Designing a minibinder against a bacterial acetyltransferase

The site on this bacterial acetyltransferase, of the isoleucine patch superfamily, posed a mixed chemical problem. Its N-terminal helices offered aliphatic and aromatic side chains for burial, but arginines lay among and beside them, so a 90-residue binder had to cover a greasy surface while accommodating positive charge. All structures and outcomes here came from a prediction model, not from measurement, and real binding may differ.

Target sequence: MIYKIFWAIRAVIYAPFFGKFGFPSYLGRPIFLMGTRNVFIGKKVRIFPHLRMEVHRKGNIHIEDDVVISQNVHITSAGNLTIGKSSLILANVFITNIDHDYQELNQHIVKQEYLVNETIIGENCYIGMGAAIMAGTKLGKQCIVGANSVVKGAFPDYCVIVGAPAKMVKKYNFETQKWEKVK

Starting binder: DDLDDISDEDEDLFESLEESEDPNIDSVIAVLRRIVKKYKNKGPFKEQKKFLKFDSIIEKLEKFKDDPDPDDEKIFDLFMEELFSSSDDN

Modelled complex:
Amino acid sequence: MIYKIFWAIRAVIYAPFFGKFGFPSYLGRPIFLMGTRNVFIGKKVRIFPHLRMEVHRKGNIHIEDDVVISQNVHITSAGNLTIGKSSLILANVFITNIDHDYQELNQHIVKQEYLVNETIIGENCYIGMGAAIMAGTKLGKQCIVGANSVVKGAFPDYCVIVGAPAKMVKKYNFETQKWEKVK
Amino acid sequence: DDLDDISDEDEDLFESLEESEDPNIDSVIAVLRRIVKKYKNKGPFKEQKKFLKFDSIIEKLEKFKDDPDPDDEKIFDLFMEELFSSSDDN
Repeated sequence: MIYKIFWAIRAVIYAPFFGKFGFPSYLGRPIFLMGTRNVFIGKKVRIFPHLRMEVHRKGNIHIEDDVVISQNVHITSAGNLTIGKSSLILANVFITNIDHDYQELNQHIVKQEYLVNETIIGENCYIGMGAAIMAGTKLGKQCIVGANSVVKGAFPDYCVIVGAPAKMVKKYNFETQKWEKVK
Repeated sequence: DDLDDISDEDEDLFESLEESEDPNIDSVIAVLRRIVKKYKNKGPFKEQKKFLKFDSIIEKLEKFKDDPDPDDEKIFDLFMEELFSSSDDN
């Protein structure tokens, strides 16, 4: 219990360097933070140790109220990136809106341009341990992402998404009031 | 805009206490006093109203030490209630 007091104290000290840092919130020791003036954190956000979070160029990151970010999460943004309220981001998850272009033959990949596509995680999502949320991904409300999934693309509200590459395997059916297998 | 204003020594102290199996009320008071002395009213921290809360919290925790058997949950609850009271939304 008392160790969380130190996480709260750290949040207070770090807050002036953020675009917004709502309270009550906690910040475990981060590994690397960059561009925090363009990071906007809501109230009741719990950030566990070893966060890596980077804003590049004119990007931003919005972490809405009541989000939990577990240990060793890595978030990179060069455009708009939103984690919707009440979402749970489990340990070792990677979230980005950045791709690297690779299409010019015999050109060093590092010298090719960034491709940036907005990434949105809707409210009340569950992002399983070790999942990768790739550039351009849009998750609706209460999407459940399985552990170690590699997710790209748009998914509707109330679905279960698993695999690498990930696909929707269940969706909530409001008529039957059940989470039903897709197909 | 640079996080260099936050000292590595303070991060090392935080990590040491966060990993301790037995931090106590004196540890919390010591950290709060150090943070207030070092950062309050300086540079990017001039507008951080929560430092005023830290001063109040230190006083209340010092009085709470007179409790014959304060447990960690009571210390945590006192800290959180004082720091994040509704009268100060930032």

Every mutation was made in the binder and judged against the baseline, the best design up to that point.

Trial 1. E18K and F79L were introduced together. In the first helix, E18 had lain against target F6 and W7 and formed a salt bridge with R10; in the fourth, F79 had covered target I5 and I9. Computed binding went down sharply, and the model could not place the binder reliably. A lysine facing an arginine and a smaller hydrophobic side chain could each have contributed.

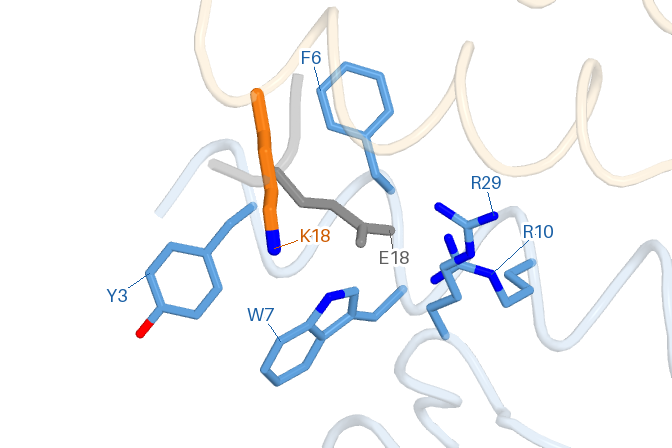
Binder mutation E18K near target F6, W7 and R10, with the old side chain gray, the new one orange and target residues blue. These views use one predicted model apiece and draw its polar contacts as dashes; some don't hold up in repeat predictions, and the text doesn't count them.

Trial 2. L3F, I6L, F14L and F54I exchanged hydrophobic side chains. L3 and I6 had shared target Y14 and F17, F14 had met target I9, R10 and I13, and F54 had touched target I9 and V12. The set was computed to be strongly unfavorable. The binder shifted, L14 moved to target F6 and R10, and I54 had no stable partner. Hydrophobicity without the matching shape was apparently insufficient.

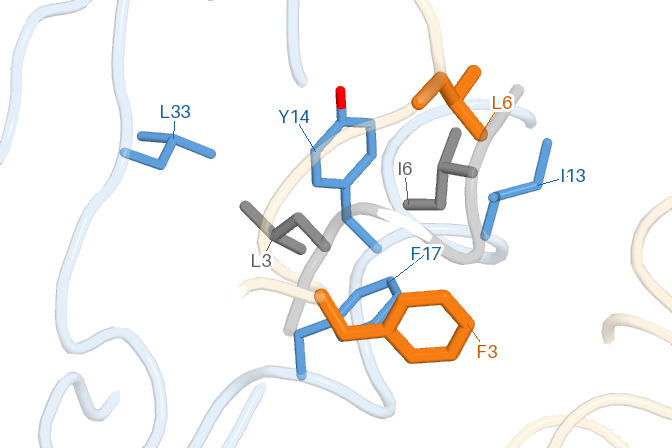
I6L and L3F with target I13, Y14, F17 and L33.

Trial 3. D72F and F84L altered the fourth helix, where D72 had adjoined target I2 and F84 had rested on target A8, F23 and P24. A large drop in computed binding followed. The binder moved, and neither new residue held a contact, perhaps partly because leucine could not fill the ring's place.

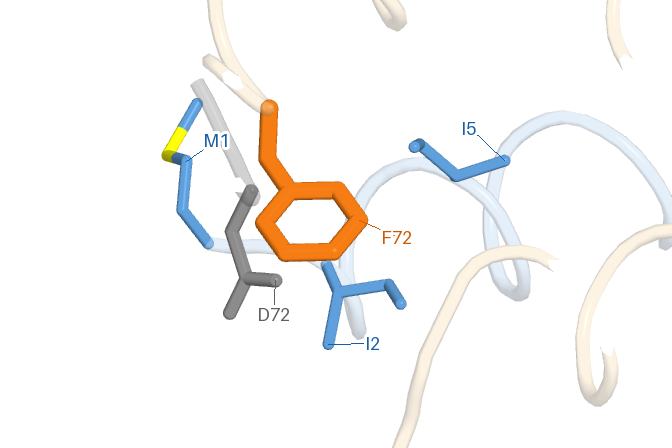
D72F with target M1, I2 and I5.

Trial 4. E11D, V28Y, L83S and F84L were combined. E11 had formed salt bridges with target R10 and R29 and a hydrogen bond with Y14. V28 had touched target I5 and F6, L83 had grazed target V12, and F84 had covered the target's A8 patch. Computed binding fell steeply, with no dependable placement. The shorter acid may have fallen short of its partners, though the other mutations could also have been responsible.

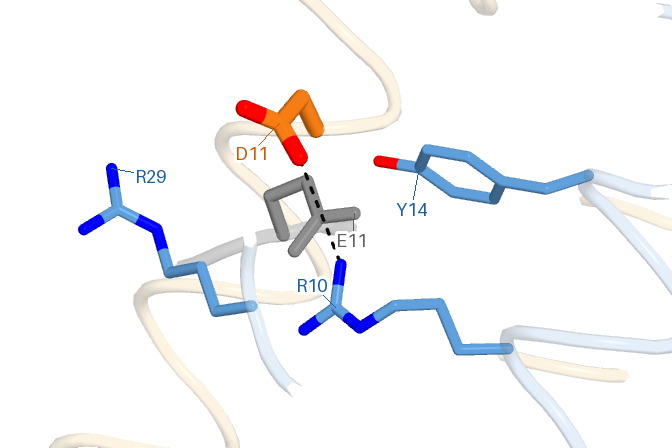
E11D with target R10, Y14 and R29.

Trial 5. F45L and F84H replaced the phenylalanines lying against target I13, P16 and F17 and against target A8, F23 and P24, respectively. The pair was computed to be unfavorable. L45 no longer reached target F17, and H84 retained only target P24, suggesting poorer coverage by smaller or more polar side chains.

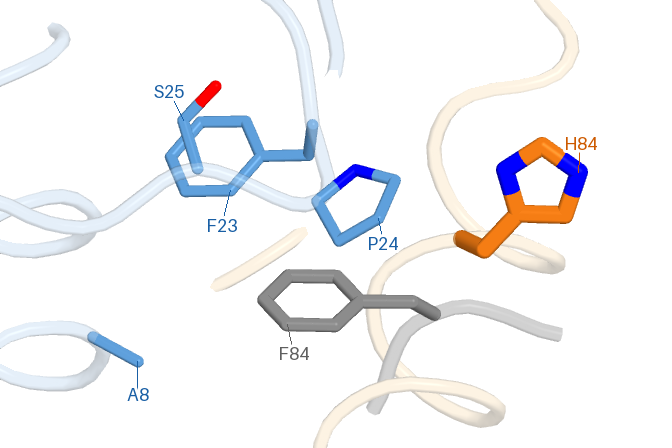
F84H with target A8, F23, P24 and S25.

Trial 6. D1S, K50E, F79Y and F84T were tested together. D1 had brushed target R37 and K50 had lain along target V12 and F23, while F79 and F84 had covered the target's I5–I9 face and its P24 loop. Computed binding went down substantially. E50 kept the same partners, Y79 left target I9 and hydrogen-bonded to the backbone of target S25, and T84 touched only target P24. The new polar bond may have been poor compensation for lost nonpolar packing.

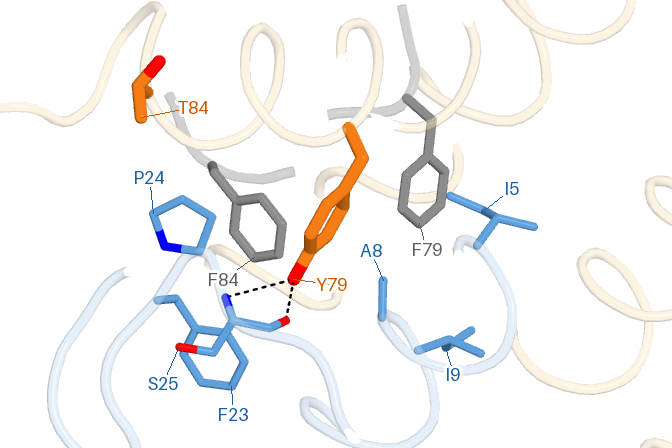
F79Y and F84T with target I5, A8, I9, F23, P24 and S25.

Trial 7. The mutations were E11Q, D12T, Q48N and F54D. E11 had paired with the target's arginines, D12 had skirted target R29, Q48 had hydrogen-bonded to the backbone of target V12, and F54 had met target I9 and V12. The result was computed to be highly unfavorable, and the binder's position became uncertain. Neutralizing a salt-bridging acid and putting charge at a greasy contact were both plausible causes.

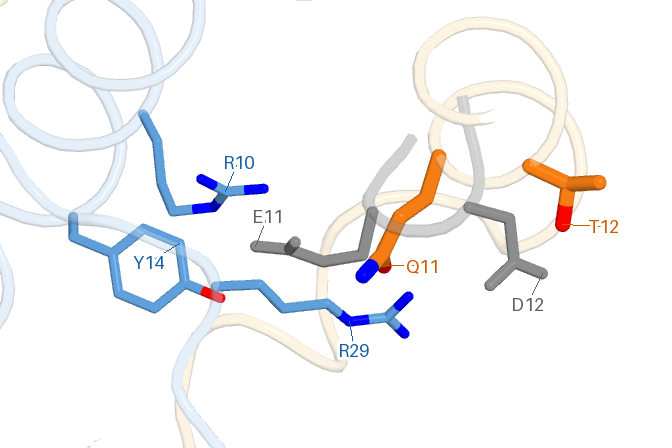
E11Q and D12T with target R10, Y14 and R29, the variant overlaid on the earlier design's pose.

Trial 8. D5W and D12Y put aromatic rings in place of acids, one touching target F17 and the other scarcely reaching target R29. Computed binding was essentially unchanged, and the baseline stayed. The rings found no additional partners, so their bulk probably added little burial.

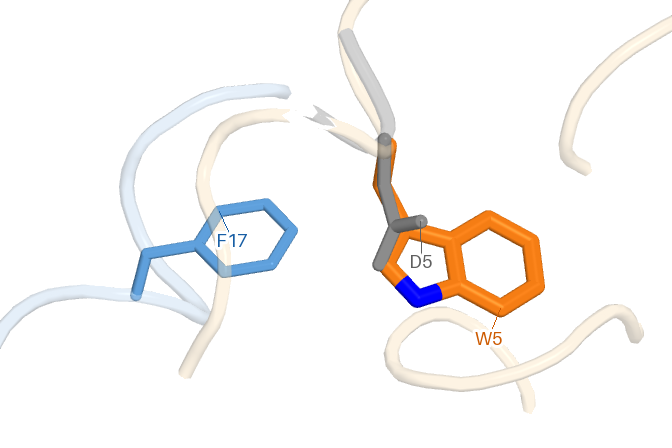
D5W with target F17.

Trial 9. D1S and K50E were applied alone, at the terminus near target R37 and in the third helix against target V12 and F23. Computed binding went up, and this design became the baseline. S1 had no lasting contact and E50 kept its neighbors, while binder Y39 and F51 now reached target I13. Subtle repacking may have helped, although the mutated residues' own contacts did not explain the gain. In hindsight, the loss in trial 6 pointed to F79Y, F84T or both.

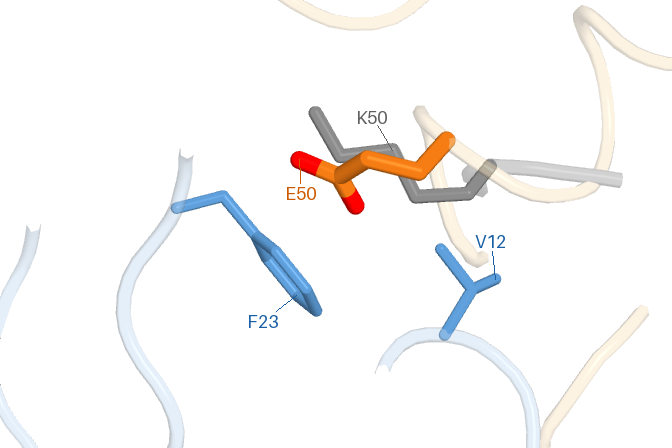
K50E with target V12 and F23.

Trial 10. D12K and E15R reversed charges in the first helix. D12 had lacked a regular partner, whereas E15 had formed a salt bridge with target R29. The pair was computed to be roughly neutral and was not retained. K12 stayed free, and R15 lay against target R29 despite their like charges, suggesting that this salt bridge was dispensable.

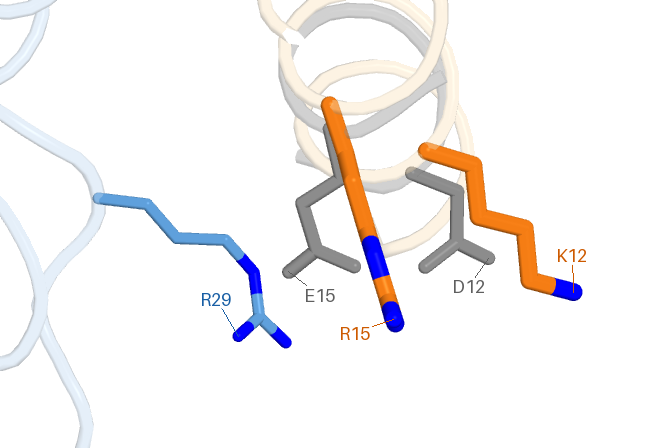
E15R and D12K with target R29.

Trial 11. L3T, S27G, E50P and F79D all fell in helices. L3 had contacted target Y14, F17 and L33, and S27 had grazed target F6; E50 had met target V12 and F23, and F79 target I5 and I9. Computed binding dropped far below the baseline, and no trustworthy complex emerged. Glycine and proline may have destabilized the helices, while threonine and aspartate reduced the nonpolar surface.

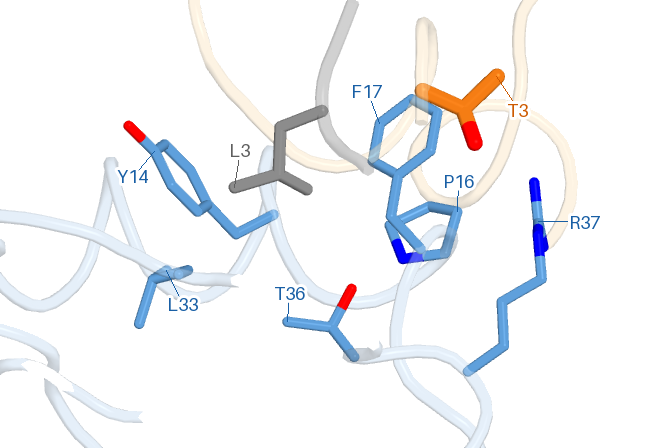
L3T with target Y14, P16, F17, L33, T36 and R37, the variant overlaid on the earlier design's pose.

Trial 12. F14I and Q48E changed the ring against target I9 and R10 and the amide bonded to the backbone of target V12. Together they were computed to be unfavorable. I14 only skimmed target R10, and E48 touched target P16 but lost the hydrogen bond. Isoleucine probably lacked the ring's reach, and glutamate could not donate to a backbone carbonyl.

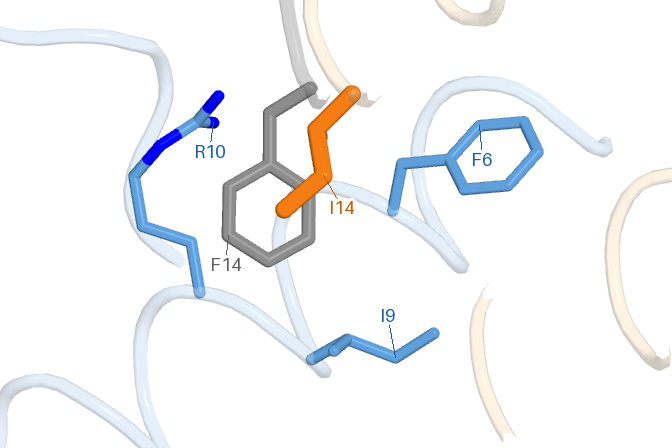
F14I with target F6, I9 and R10.

Trial 13. D2N and S20N altered residues in glancing contact with target F17 and Y3, respectively. Computed binding hardly moved, so neither was kept. N2 settled against target F17 and N20 held no partner, consistent with tolerant positions at the rim.

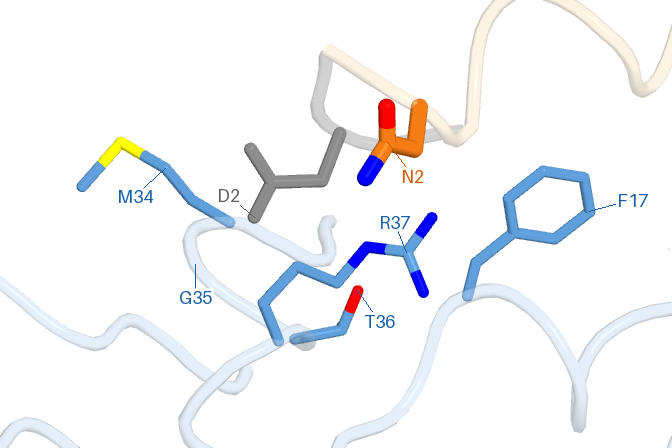
D2N with target F17, M34, G35, T36 and R37.

Trial 14. L3R, V28F, L32R and F76W replaced nonpolar contacts. L3 had touched target Y14, F17 and L33; V28, target I2, I5 and F6; L32, target I9; and F76, target M1, K4 and I5. The combination was computed to be very unfavorable. The binder shifted, R3 lost its contacts, and W76 landed by target P24, S25 and Y26. Added charge and bulk probably disrupted the hydrophobic fit.

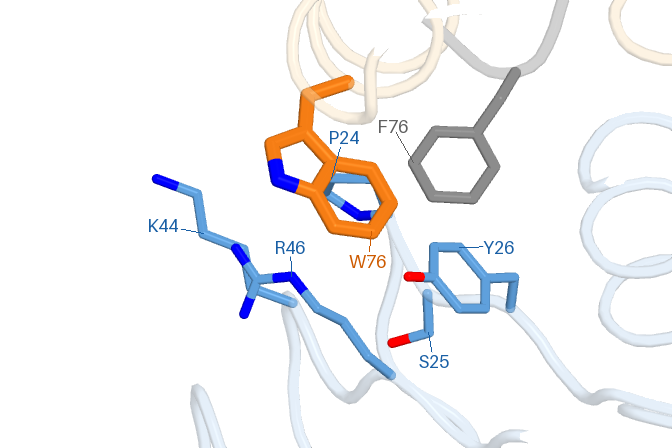
F76W with target P24, S25, Y26, K44 and R46, the old binder overlaid on the new pose.

Trial 15. E11Y and V28F replaced the acid bonded to target R10 and Y14 and the valine against target I2, I5 and F6. Computed binding went down. Y11 made no consistent contact, F28 met target F6 and I9, and binder F14 left target I9 and R10. Lost polar pairing, crowding by the new ring, or both may have been responsible.

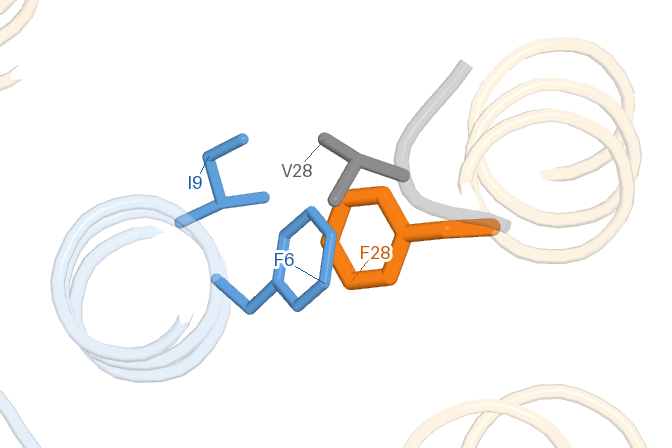
V28F with target F6 and I9, the old binder overlaid on the new pose.

Trial 16. E21N, P23Y, E50V and F76A were combined. E21 had been free, P23 had nestled against target I2, Y3 and F6, E50 had met target V12 and F23, and F76 had covered target M1, K4 and I5. Computed binding declined markedly. Y23 lost target F6, V50 lost target F23, and A76 lost target K4, suggesting a cumulative loss of packing.

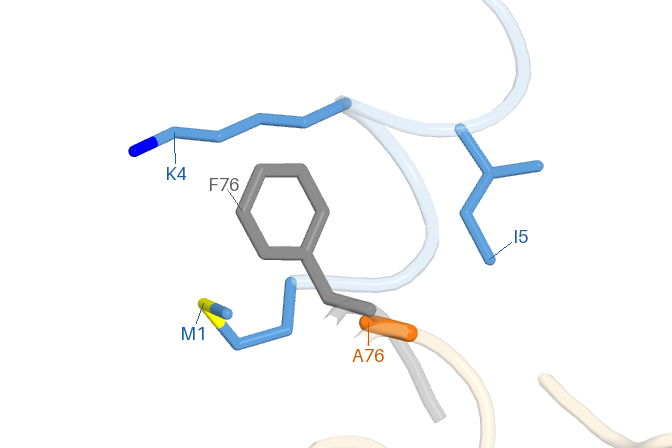
F76A with target M1, K4 and I5.

Trial 17. S7L, E15R, E19D and V31L were introduced together. S7 had had no stable partner, E15 had paired with target R29, E19 had only approached that arginine, and V31 had touched target F6. The set was computed to be favorable and became the baseline. L7 reached target Y14, L31 spanned target F6 and I9, and D19 formed a salt bridge with target R29, beside R15. The leucines plausibly added burial while D19 took over the charge pairing, but no mutation could be credited alone.

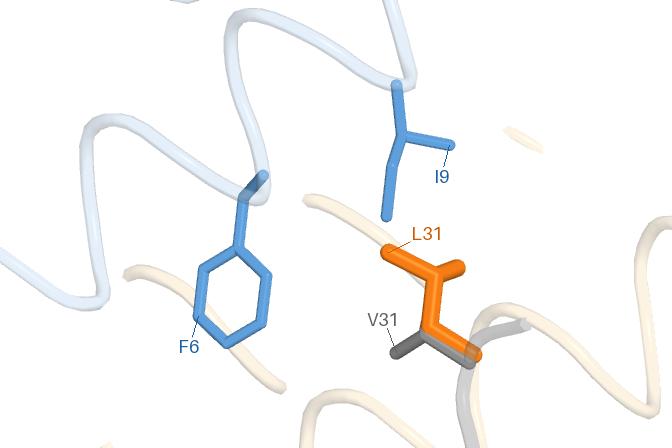
V31L with target F6 and I9.

The best design overall carried D1S, S7L, E15R, E19D, V31L and K50E. Its predicted binding was far better than that of the start, and its interface was modelled with confidence.

Final binder: SDLDDILDEDEDLFRSLEDSEDPNIDSVIALLRRIVKKYKNKGPFKEQKEFLKFDSIIEKLEKFKDDPDPDDEKIFDLFMEELFSSSDDN

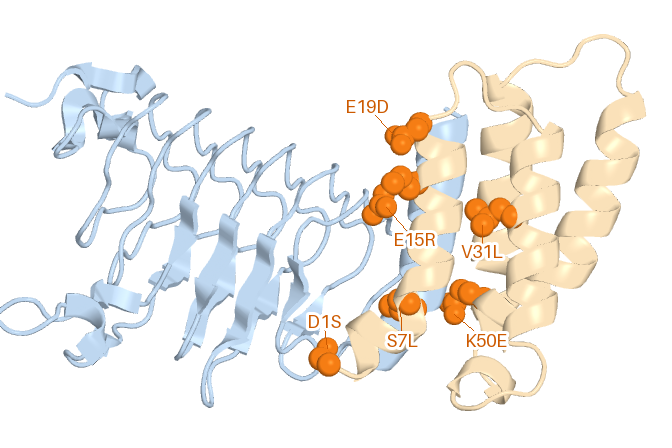
The final complex, with the target pale blue, the binder pale orange and side chains that differ from the start as orange spheres.

The predictions favored close nonpolar coverage of the target's helices. Binder phenylalanines carried much of it: F14 at target I9 and R10, F45 at I13 and P16, F54 at I9 and V12, F76 at M1, K4 and I5, F79 at I5 and I9, and F84 at A8, F23 and P24. Compact binder residues P23 and V28 suited the region around target I2, while leucines at 3, 7 and 31 covered target F17, Y14 and the F6–I9 surface, respectively.

The favored polar arrangement placed binder E11 and E18 at target R10, an acid near target R29, and binder Q48 at the backbone of target V12. Binder positions 2, 5, 12 and 20 appeared tolerant. Although no mutation was tested singly, the predictions argued against shrinking the phenylalanines or making them polar, adding a ring at 28, putting charge in place of the contacting leucines, or disturbing the glutamates at target R10.